Reading a nanobody interface on RsmD

A glutamate on a strand of RsmD, a bacterial 16S rRNA methyltransferase, meets the starting nanobody's CDR2 loop through hydrogen bonds to both side chain and backbone. All structures and binding effects here are model predictions, and experiments might show something different.

Target sequence: MNKPQYSDESLRVIGGKAKGRKLLSDKGLNTRPTADKVKESIFNILPGYFKDKEVLDLFAGTGNLGIEALSRGALKAVFIESSRHVLPVLEKNLKNCGFTDISQIIGTTVDKGIKILERRRNRFDFIFLDPPYRKGILKDTLMRVSRSEILKDNTLVIAEHSYSEMVEGEIERLILTDQRRYGTTLISFFELKTN

Starting nanobody: EVQLVESGGGLVQPGGSLRLSCAASGYTVRIFAAGWYRQAPGKGREFVAAITRLGGADYADSVKGRFTISRDNSKNTVYLQMNSLRAEDTAVYYCAAFVSLGTFQAYWGQGTQVTVSS

Co-folded model of the target and the binder:
Amino acid sequence: MNKPQYSDESLRVIGGKAKGRKLLSDKGLNTRPTADKVKESIFNILPGYFKDKEVLDLFAGTGNLGIEALSRGALKAVFIESSRHVLPVLEKNLKNCGFTDISQIIGTTVDKGIKILERRRNRFDFIFLDPPYRKGILKDTLMRVSRSEILKDNTLVIAEHSYSEMVEGEIERLILTDQRRYGTTLISFFELKTN
Amino acid sequence: EVQLVESGGGLVQPGGSLRLSCAASGYTVRIFAAGWYRQAPGKGREFVAAITRLGGADYADSVKGRFTISRDNSKNTVYLQMNSLRAEDTAVYYCAAFVSLGTFQAYWGQGTQVTVSS
Repeated sequence: MNKPQYSDESLRVIGGKAKGRKLLSDKGLNTRPTADKVKESIFNILPGYFKDKEVLDLFAGTGNLGIEALSRGALKAVFIESSRHVLPVLEKNLKNCGFTDISQIIGTTVDKGIKILERRRNRFDFIFLDPPYRKGILKDTLMRVSRSEILKDNTLVIAEHSYSEMVEGEIERLILTDQRRYGTTLISFFELKTN
Repeated sequence: EVQLVESGGGLVQPGGSLRLSCAASGYTVRIFAAGWYRQAPGKGREFVAAITRLGGADYADSVKGRFTISRDNSKNTVYLQMNSLRAEDTAVYYCAAFVSLGTFQAYWGQGTQVTVSS
């Protein structure tokens, strides 16, 4: 059995209780080099902002965003990931960071996972989307989230996507309220429209 | 450059009210998210309240029902209305704001003193 290997640019937890822990990947340790600064732009918005919050990571992958939220004091996180290859890595990362007991992994597609969460009447303060860079998935996911019953009035939806993938300023009930660029990556923040 | 200026602090009796203001200055500055924090003598800085651009608000348990955070986007100003003040609310209150097109970190004001004493 091959041991996971780390690279100089491997993903790691950058703040909070698990600061410095490296995160494994299912394709070895060759990950994008911009993750630390992207996470800074998300997680340093306001000190303590994630404390005692409920978090959903919709395209969880190896858990990068949801684990960072837990390290920053989130109460619980749910991770939706359908890949059989990725799920063991996600589980290992959660265990290595000590977050197993405050995490739930739902090994389904995003749509099925949202239906499960609706049935259980789960609602989230933060929802992370890091979908694969395929045309239409980001928009379709934002529409699905907008129509779902997993939102609170104060939910912040945070999407990481390519700069080449345009998002609309309004997607049904979700309003784009801020956008940050780091290299070729955009971080888009959506809030729930209220009347 | 972005500067945050707090005002509205002062001395007040228990049960009284104060309204704190935090004004952001700078050309084309828009606050995305803002918060109020406080630091009592000998203690660490603690979270009080936060507000997002569309008005989603969050509060520390110790102030829920007594404090209200609000914003006036036309003035780039964030407010903290503090009612039913208690001695334990005595602290220096700091505004923090994350502005659009700003840095990856919050800007901080220099603080305003609130003293609740009989």

Numbering runs sequentially along each chain, with no antibody scheme, making that glutamate target E191. Residues belong to the nanobody unless marked as the target's. Each mutant is made from and compared with the incumbent, the best design so far, initially the starting nanobody.

1. Problem: G35 in CDR1 grazes target L46, while L54 in CDR2 rests against target I175, T177 and E191 and hydrogen-bonds to E191 through its backbone. What do G35T and L54S do? Solution: Predicted binding is greatly reduced, and the incumbent stays. No reliable pose emerges. Threonine may crowd the space at 35, or serine may suit its partly nonpolar surroundings poorly.

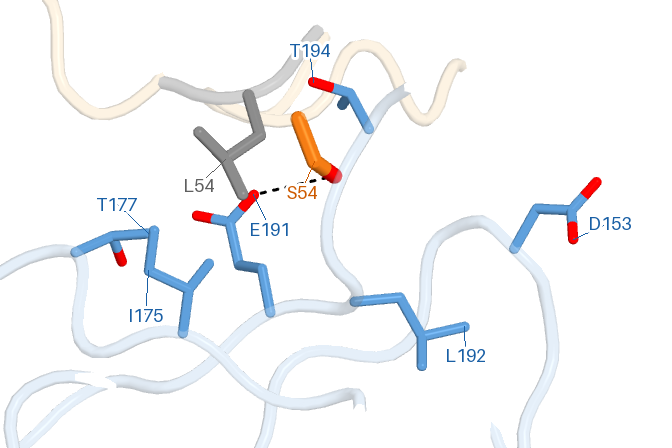
L54S near target I175, T177 and E191, with the old side chain gray, the new one orange and target residues blue. Here and below, any dashes link polar atoms that lie close in one sampled model; the text follows the consensus of the predictions, so the two can differ.

2. Problem: F32 in CDR1 lies against target I45, L156, T177, D178 and F189. In CDR3, S100 brushes target D178, and A106 skims target N44, I45 and L46. How does F32Y with S100D and A106L fare? Solution: The combination is predicted to diminish binding sharply and leaves no dependable pose. Plausible causes include a hydroxyl forced into a largely hydrophobic patch and repulsion between D100 and target D178.

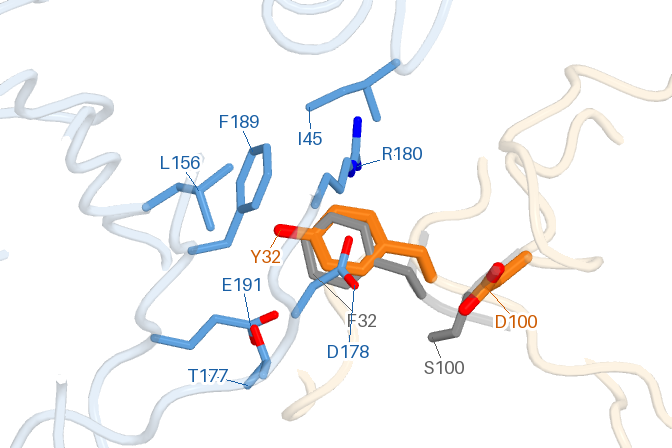
F32Y and S100D beside target L156, D178 and F189.

3. Problem: L54 covers target I175, T177 and E191, and F104 in CDR3 leans on target S41 and Y182. What follows from L54F and F104N? Solution: Predicted binding is reduced, and the mutant's placement is uncertain. A rigid ring may fit poorly at 54, while asparagine alters the packing at 104, but the two effects cannot be separated.

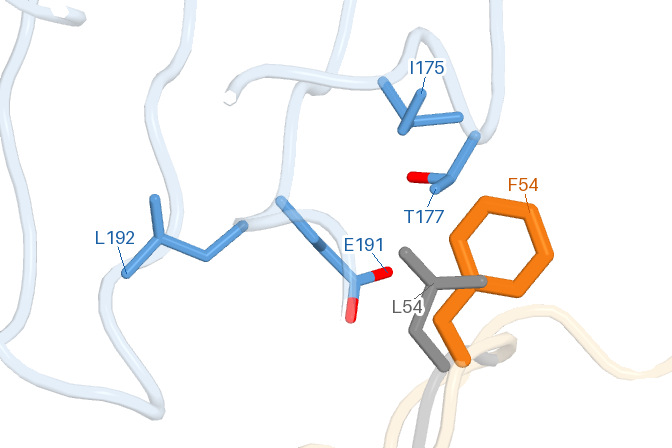
L54F next to target I175, T177 and E191.

4. Problem: F32 occupies the patch around target L156 and F189, A34 in CDR1 just reaches target L46, and L54 meets target E191. What is the effect of F32H, A34P and L54G? Solution: Predicted binding is heavily reduced, with no trustworthy pose. Histidine is more polar than phenylalanine, proline removes a backbone hydrogen-bond donor, and glycine may loosen CDR2. Any of these could contribute.

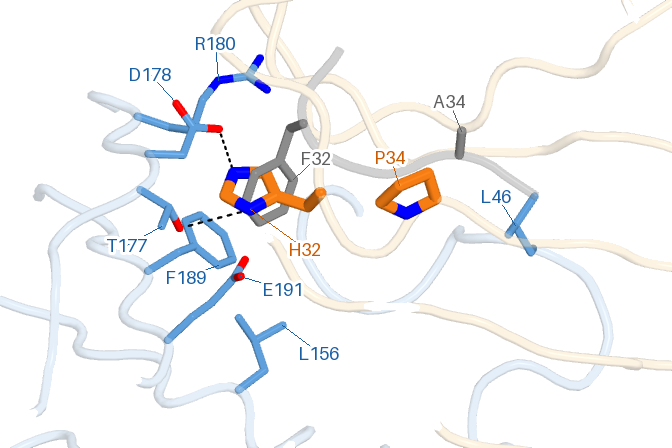
F32H and A34P with target L46, L156 and F189.

5. Problem: G35 lightly touches target L46, F98 in CDR3 presses against target I45 and R180, and F104 contacts target S41 and Y182. How do G35S, F98Y and F104N compare with the incumbent? Solution: They are predicted to diminish binding severely, and no convincing pose remains. All three add polar groups, which may be costly to bury without hydrogen-bond partners.

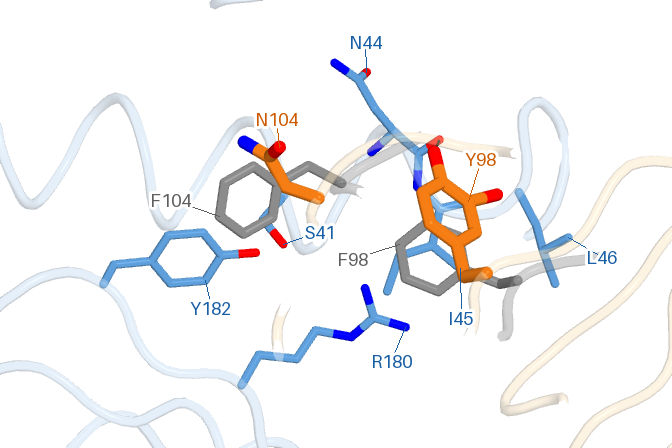
F98Y and F104N near target S41, I45, R180 and Y182.

6. Problem: A106 in CDR3 makes only glancing contact with target N44, I45 and L46. What does A106P do? Solution: This single mutation is predicted to boost binding greatly, and the mutant becomes the incumbent. P106 keeps those light contacts and also brushes target P47, which hardly explains so large a gain. Proline restricts the backbone, so it may hold CDR3 in a shape suited to the target.

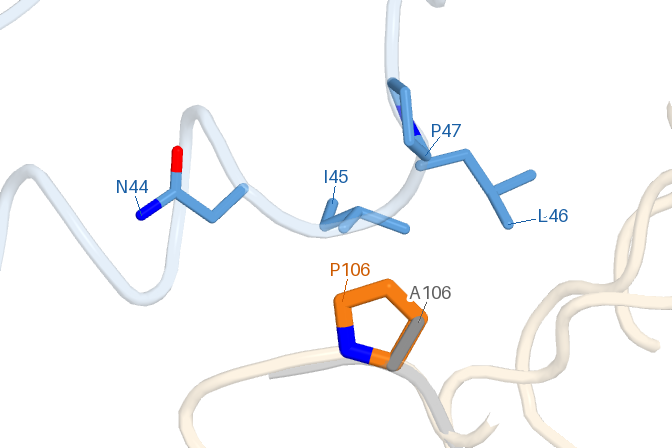
A106P beside target N44, I45, L46 and P47.

7. Problem: A33 in CDR1 grazes target I45 and L46, A50 in CDR2 sits against target Y49, and the backbone of T103 in CDR3 hydrogen-bonds to target R180. What comes of A33G, A50V and T103W? Solution: Predicted binding is much reduced, and the complex cannot be modelled with confidence. Glycine removes nonpolar surface, while valine and tryptophan may need more room than is available.

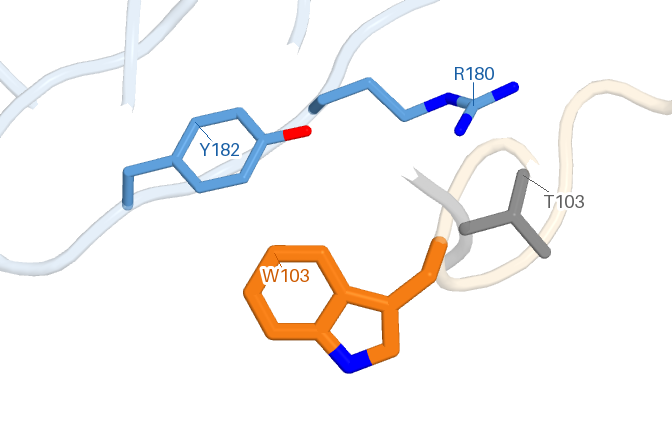
T103W with target R180 and Y182.

8. Problem: G102 in CDR3 has marginal contact with target R180, and F104 rests on target S41 and Y182. How does G102L with F104M perform? Solution: Predicted binding is reduced. L102 finds no consistent partner, and M104 lies against target K37, E40 and S41, without the Y182 contact. Leucine may cost the loop useful glycine flexibility while giving nothing back, though methionine could also be responsible.

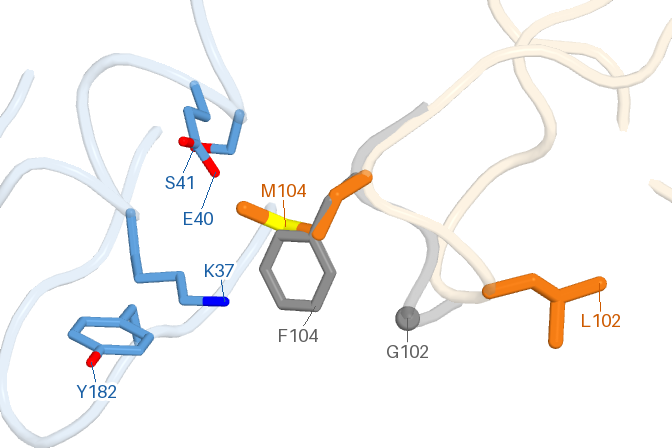
F104M and G102L near target K37, E40, S41 and Y182.

9. Problem: L54 contacts target I175, T177 and E191, and Q105 in CDR3 brushes target N44. What happens with L54A and Q105E? Solution: Predicted binding is essentially unchanged, so the incumbent stays. A54 retains only the packing and backbone hydrogen bond with target E191, and E105 still brushes target N44. R53 loses its backbone bond to target E191, while F104 gains contact with target K37. Leucine's bulk appears dispensable here, so lost packing at 54 alone is unlikely to explain the earlier setbacks.

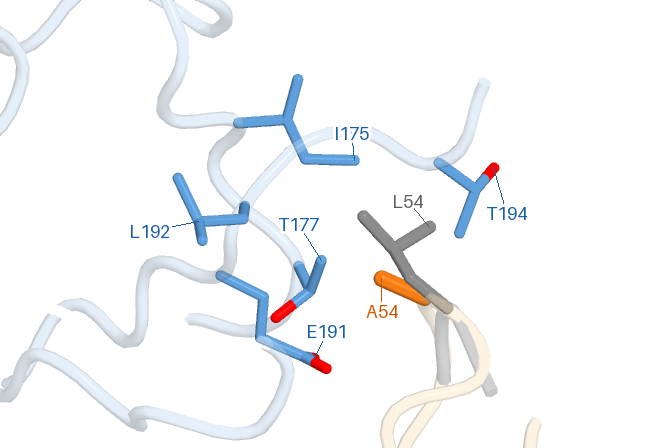
L54A alongside target I175, T177 and E191.

10. Problem: F32 nestles against target L156, T177, D178 and F189. D58 in CDR2 forms a salt bridge with target K53, and S100 now hydrogen-bonds to target D178. What do F32S, D58I and S100T bring? Solution: Together they are predicted to diminish binding drastically, leaving no credible pose. Losing both an aromatic ring and a charge pair is the likely cause, although the milder threonine substitution may contribute.

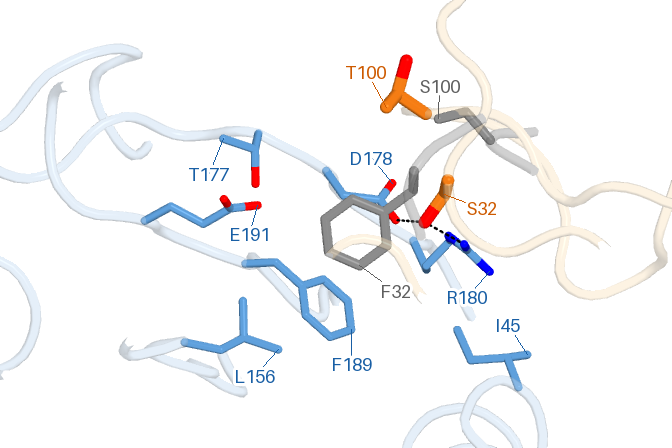
F32S and S100T by target L156, D178 and F189.

11. Problem: F32 contacts the patch around target F189, while R53 in CDR2 lies on target T177 and hydrogen-bonds to target E191 through its backbone. How do F32Y and R53P fare? Solution: Predicted binding is strongly reduced, and no pose is well supported. Proline lacks an amide hydrogen and may distort the backbone facing target E191. The tyrosine hydroxyl is again a suspect.

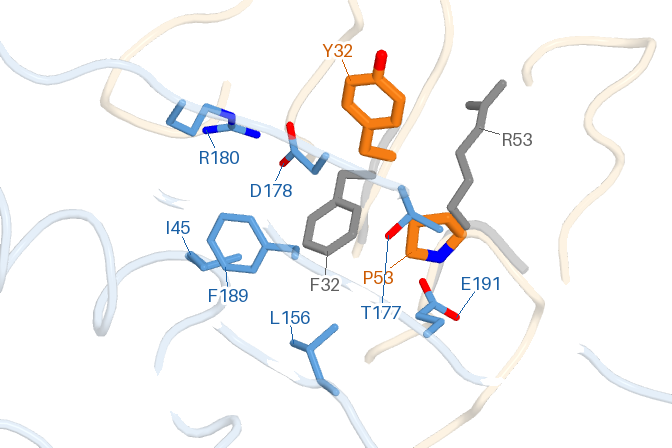
F32Y and R53P near target T177, F189 and E191.

12. Problem: A33 skims target I45 and L46, V99 in CDR3 makes a backbone hydrogen bond to target R180, and F104 leans on target S41 and Y182. What results from A33I, V99F and F104G? Solution: Predicted binding is improved, and all three mutations join P106 in the new incumbent. I33 packs against target I45, L46 and Y49, F99 keeps the backbone bond, and G104 merely grazes target E40 and N44. F32 loses its packing with target L156, and T103 its bond to target R180. Fuller hydrophobic contact at 33 may outweigh these losses, but no mutant isolates it. The ring at 104 is evidently not essential.

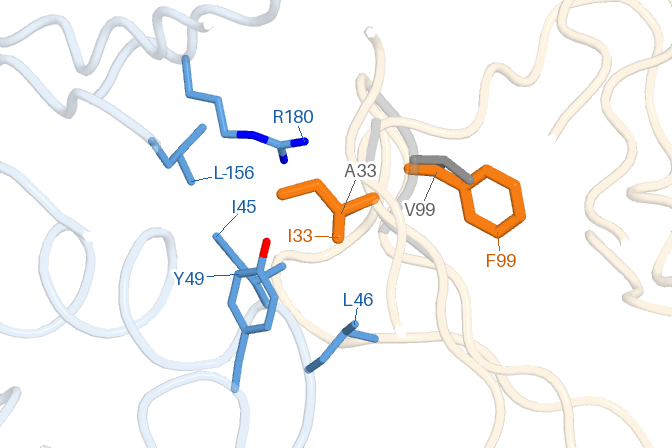
A33I and V99F with target I45, L46, Y49 and R180.

13. Problem: F98 presses on target I45 and R180, and L101 in CDR3 only brushes target R180. What is the effect of F98A and L101G? Solution: The pair is predicted to boost binding and is carried into the incumbent. A98 still meets target I45, and the backbone of G101 hydrogen-bonds to target D178, while S100 loses its bond to that residue. Smaller side chains may let CDR3 settle along the target strand.

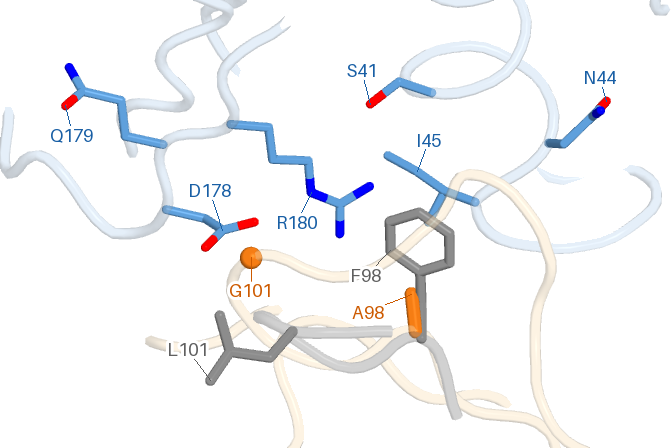
F98A and L101G near target I45, D178 and R180.

14. Problem: F32 rests on target T177, D178 and F189, and I33 on target I45, L46 and Y49. What do F32Y and I33E do? Solution: Predicted binding is greatly reduced, with no reliable pose. Glutamate would bury a charge among hydrophobic side chains, which is probably costly. F32Y has accompanied a large loss each time, though never on its own.

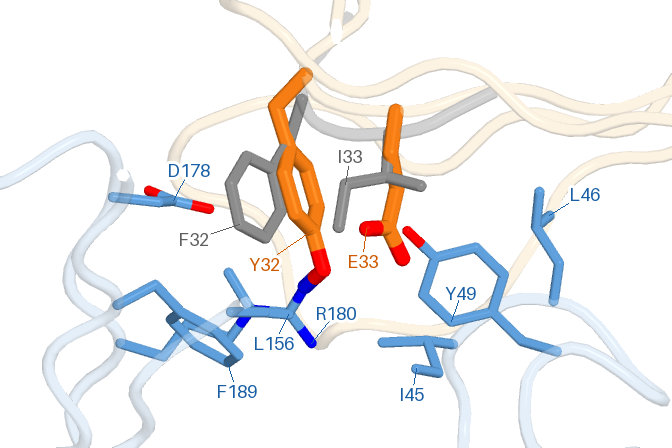
F32Y and I33E among target I45, L46, Y49 and F189.

15. Problem: A50 sits against target Y49, and D58 pairs with target K53. How does A50R with D58V compare? Solution: Predicted binding is reduced. R50 contacts target L46 and Y49 and hydrogen-bonds to the Y49 backbone, but brings positive charge close to target K53. V58 only grazes target K53 and N154. T103 gains packing with target Y182, while A57 loses a backbone bond to target N154. Trading attraction for repulsion at the lysine probably outweighs the added contacts.

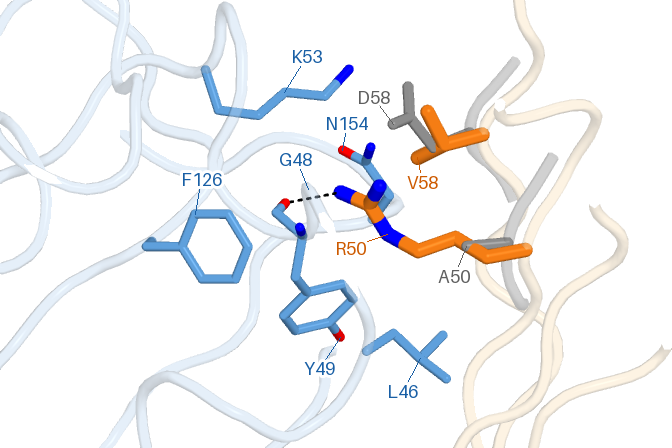
A50R and D58V around target L46, Y49, K53 and N154.

16. Problem: I33 lies against target I45, L46 and Y49, G35 brushes target L46, and G102 skims target R180 and Y182. What follows from I33P, G35D and G102L? Solution: The mutations are predicted to diminish binding severely, and the pose is unresolved. Proline may disturb the backbone, aspartate puts charge near a leucine, and L102 may again restrict CDR3.

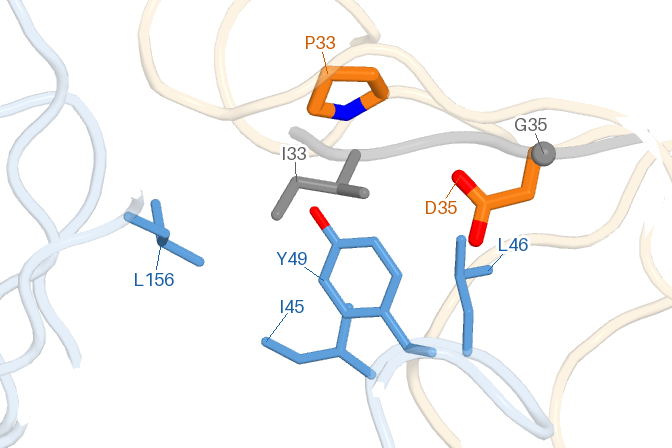
I33P and G35D laid onto the earlier design's pose, with target I45, L46 and Y49.

The best design overall is mutant 13, carrying A33I, F98A, V99F, L101G, F104G and A106P. Its predicted binding is greatly improved over the start, and its interface is modelled with confidence.

Final nanobody: EVQLVESGGGLVQPGGSLRLSCAASGYTVRIFIAGWYRQAPGKGREFVAAITRLGGADYADSVKGRFTISRDNSKNTVYLQMNSLRAEDTAVYYCAAAFSGGTGQPYWGQGTQVTVSS

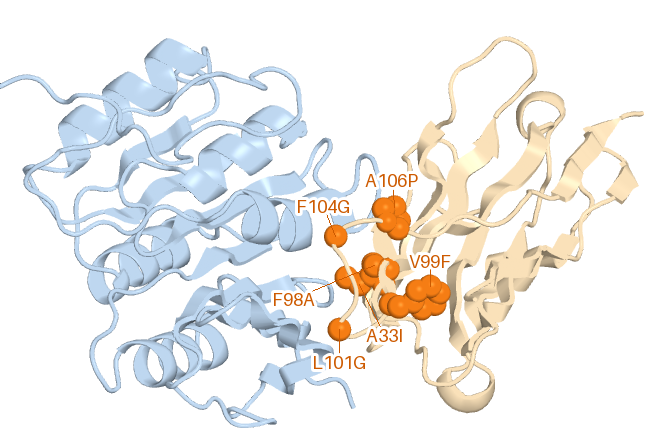
The final complex, with the target pale blue, the nanobody pale orange and side chains that differ from the start as orange spheres.

On this target, the predictions favor hydrophobic cover for the patch formed by target I45, L46, P47 and Y49. I33 supplies it with small A50 and A98, while framework Y37 and W108 meet target P47. They also favor keeping F32 against target T177, D178 and F189, and acidic D58 opposite target K53. T52 and the backbones of R53 and L54 hold target E191, with leucine or alanine apparently acceptable at 54.

In CDR3, backbone geometry seems to matter more than bulk. F99 and T103 bond to target R180 in the final model, and G101 to target D178, all through their backbones. Proline at 106 is the one gain shown in isolation, and glycines at 101, 102 and 104 are part of the favored loop.

The predictions argue against polar replacements at 32, charge at 33, any side chain at 35, positive charge near target K53, and proline at 33, 34 or 53. These warnings come from combined mutations, so each remains an inference.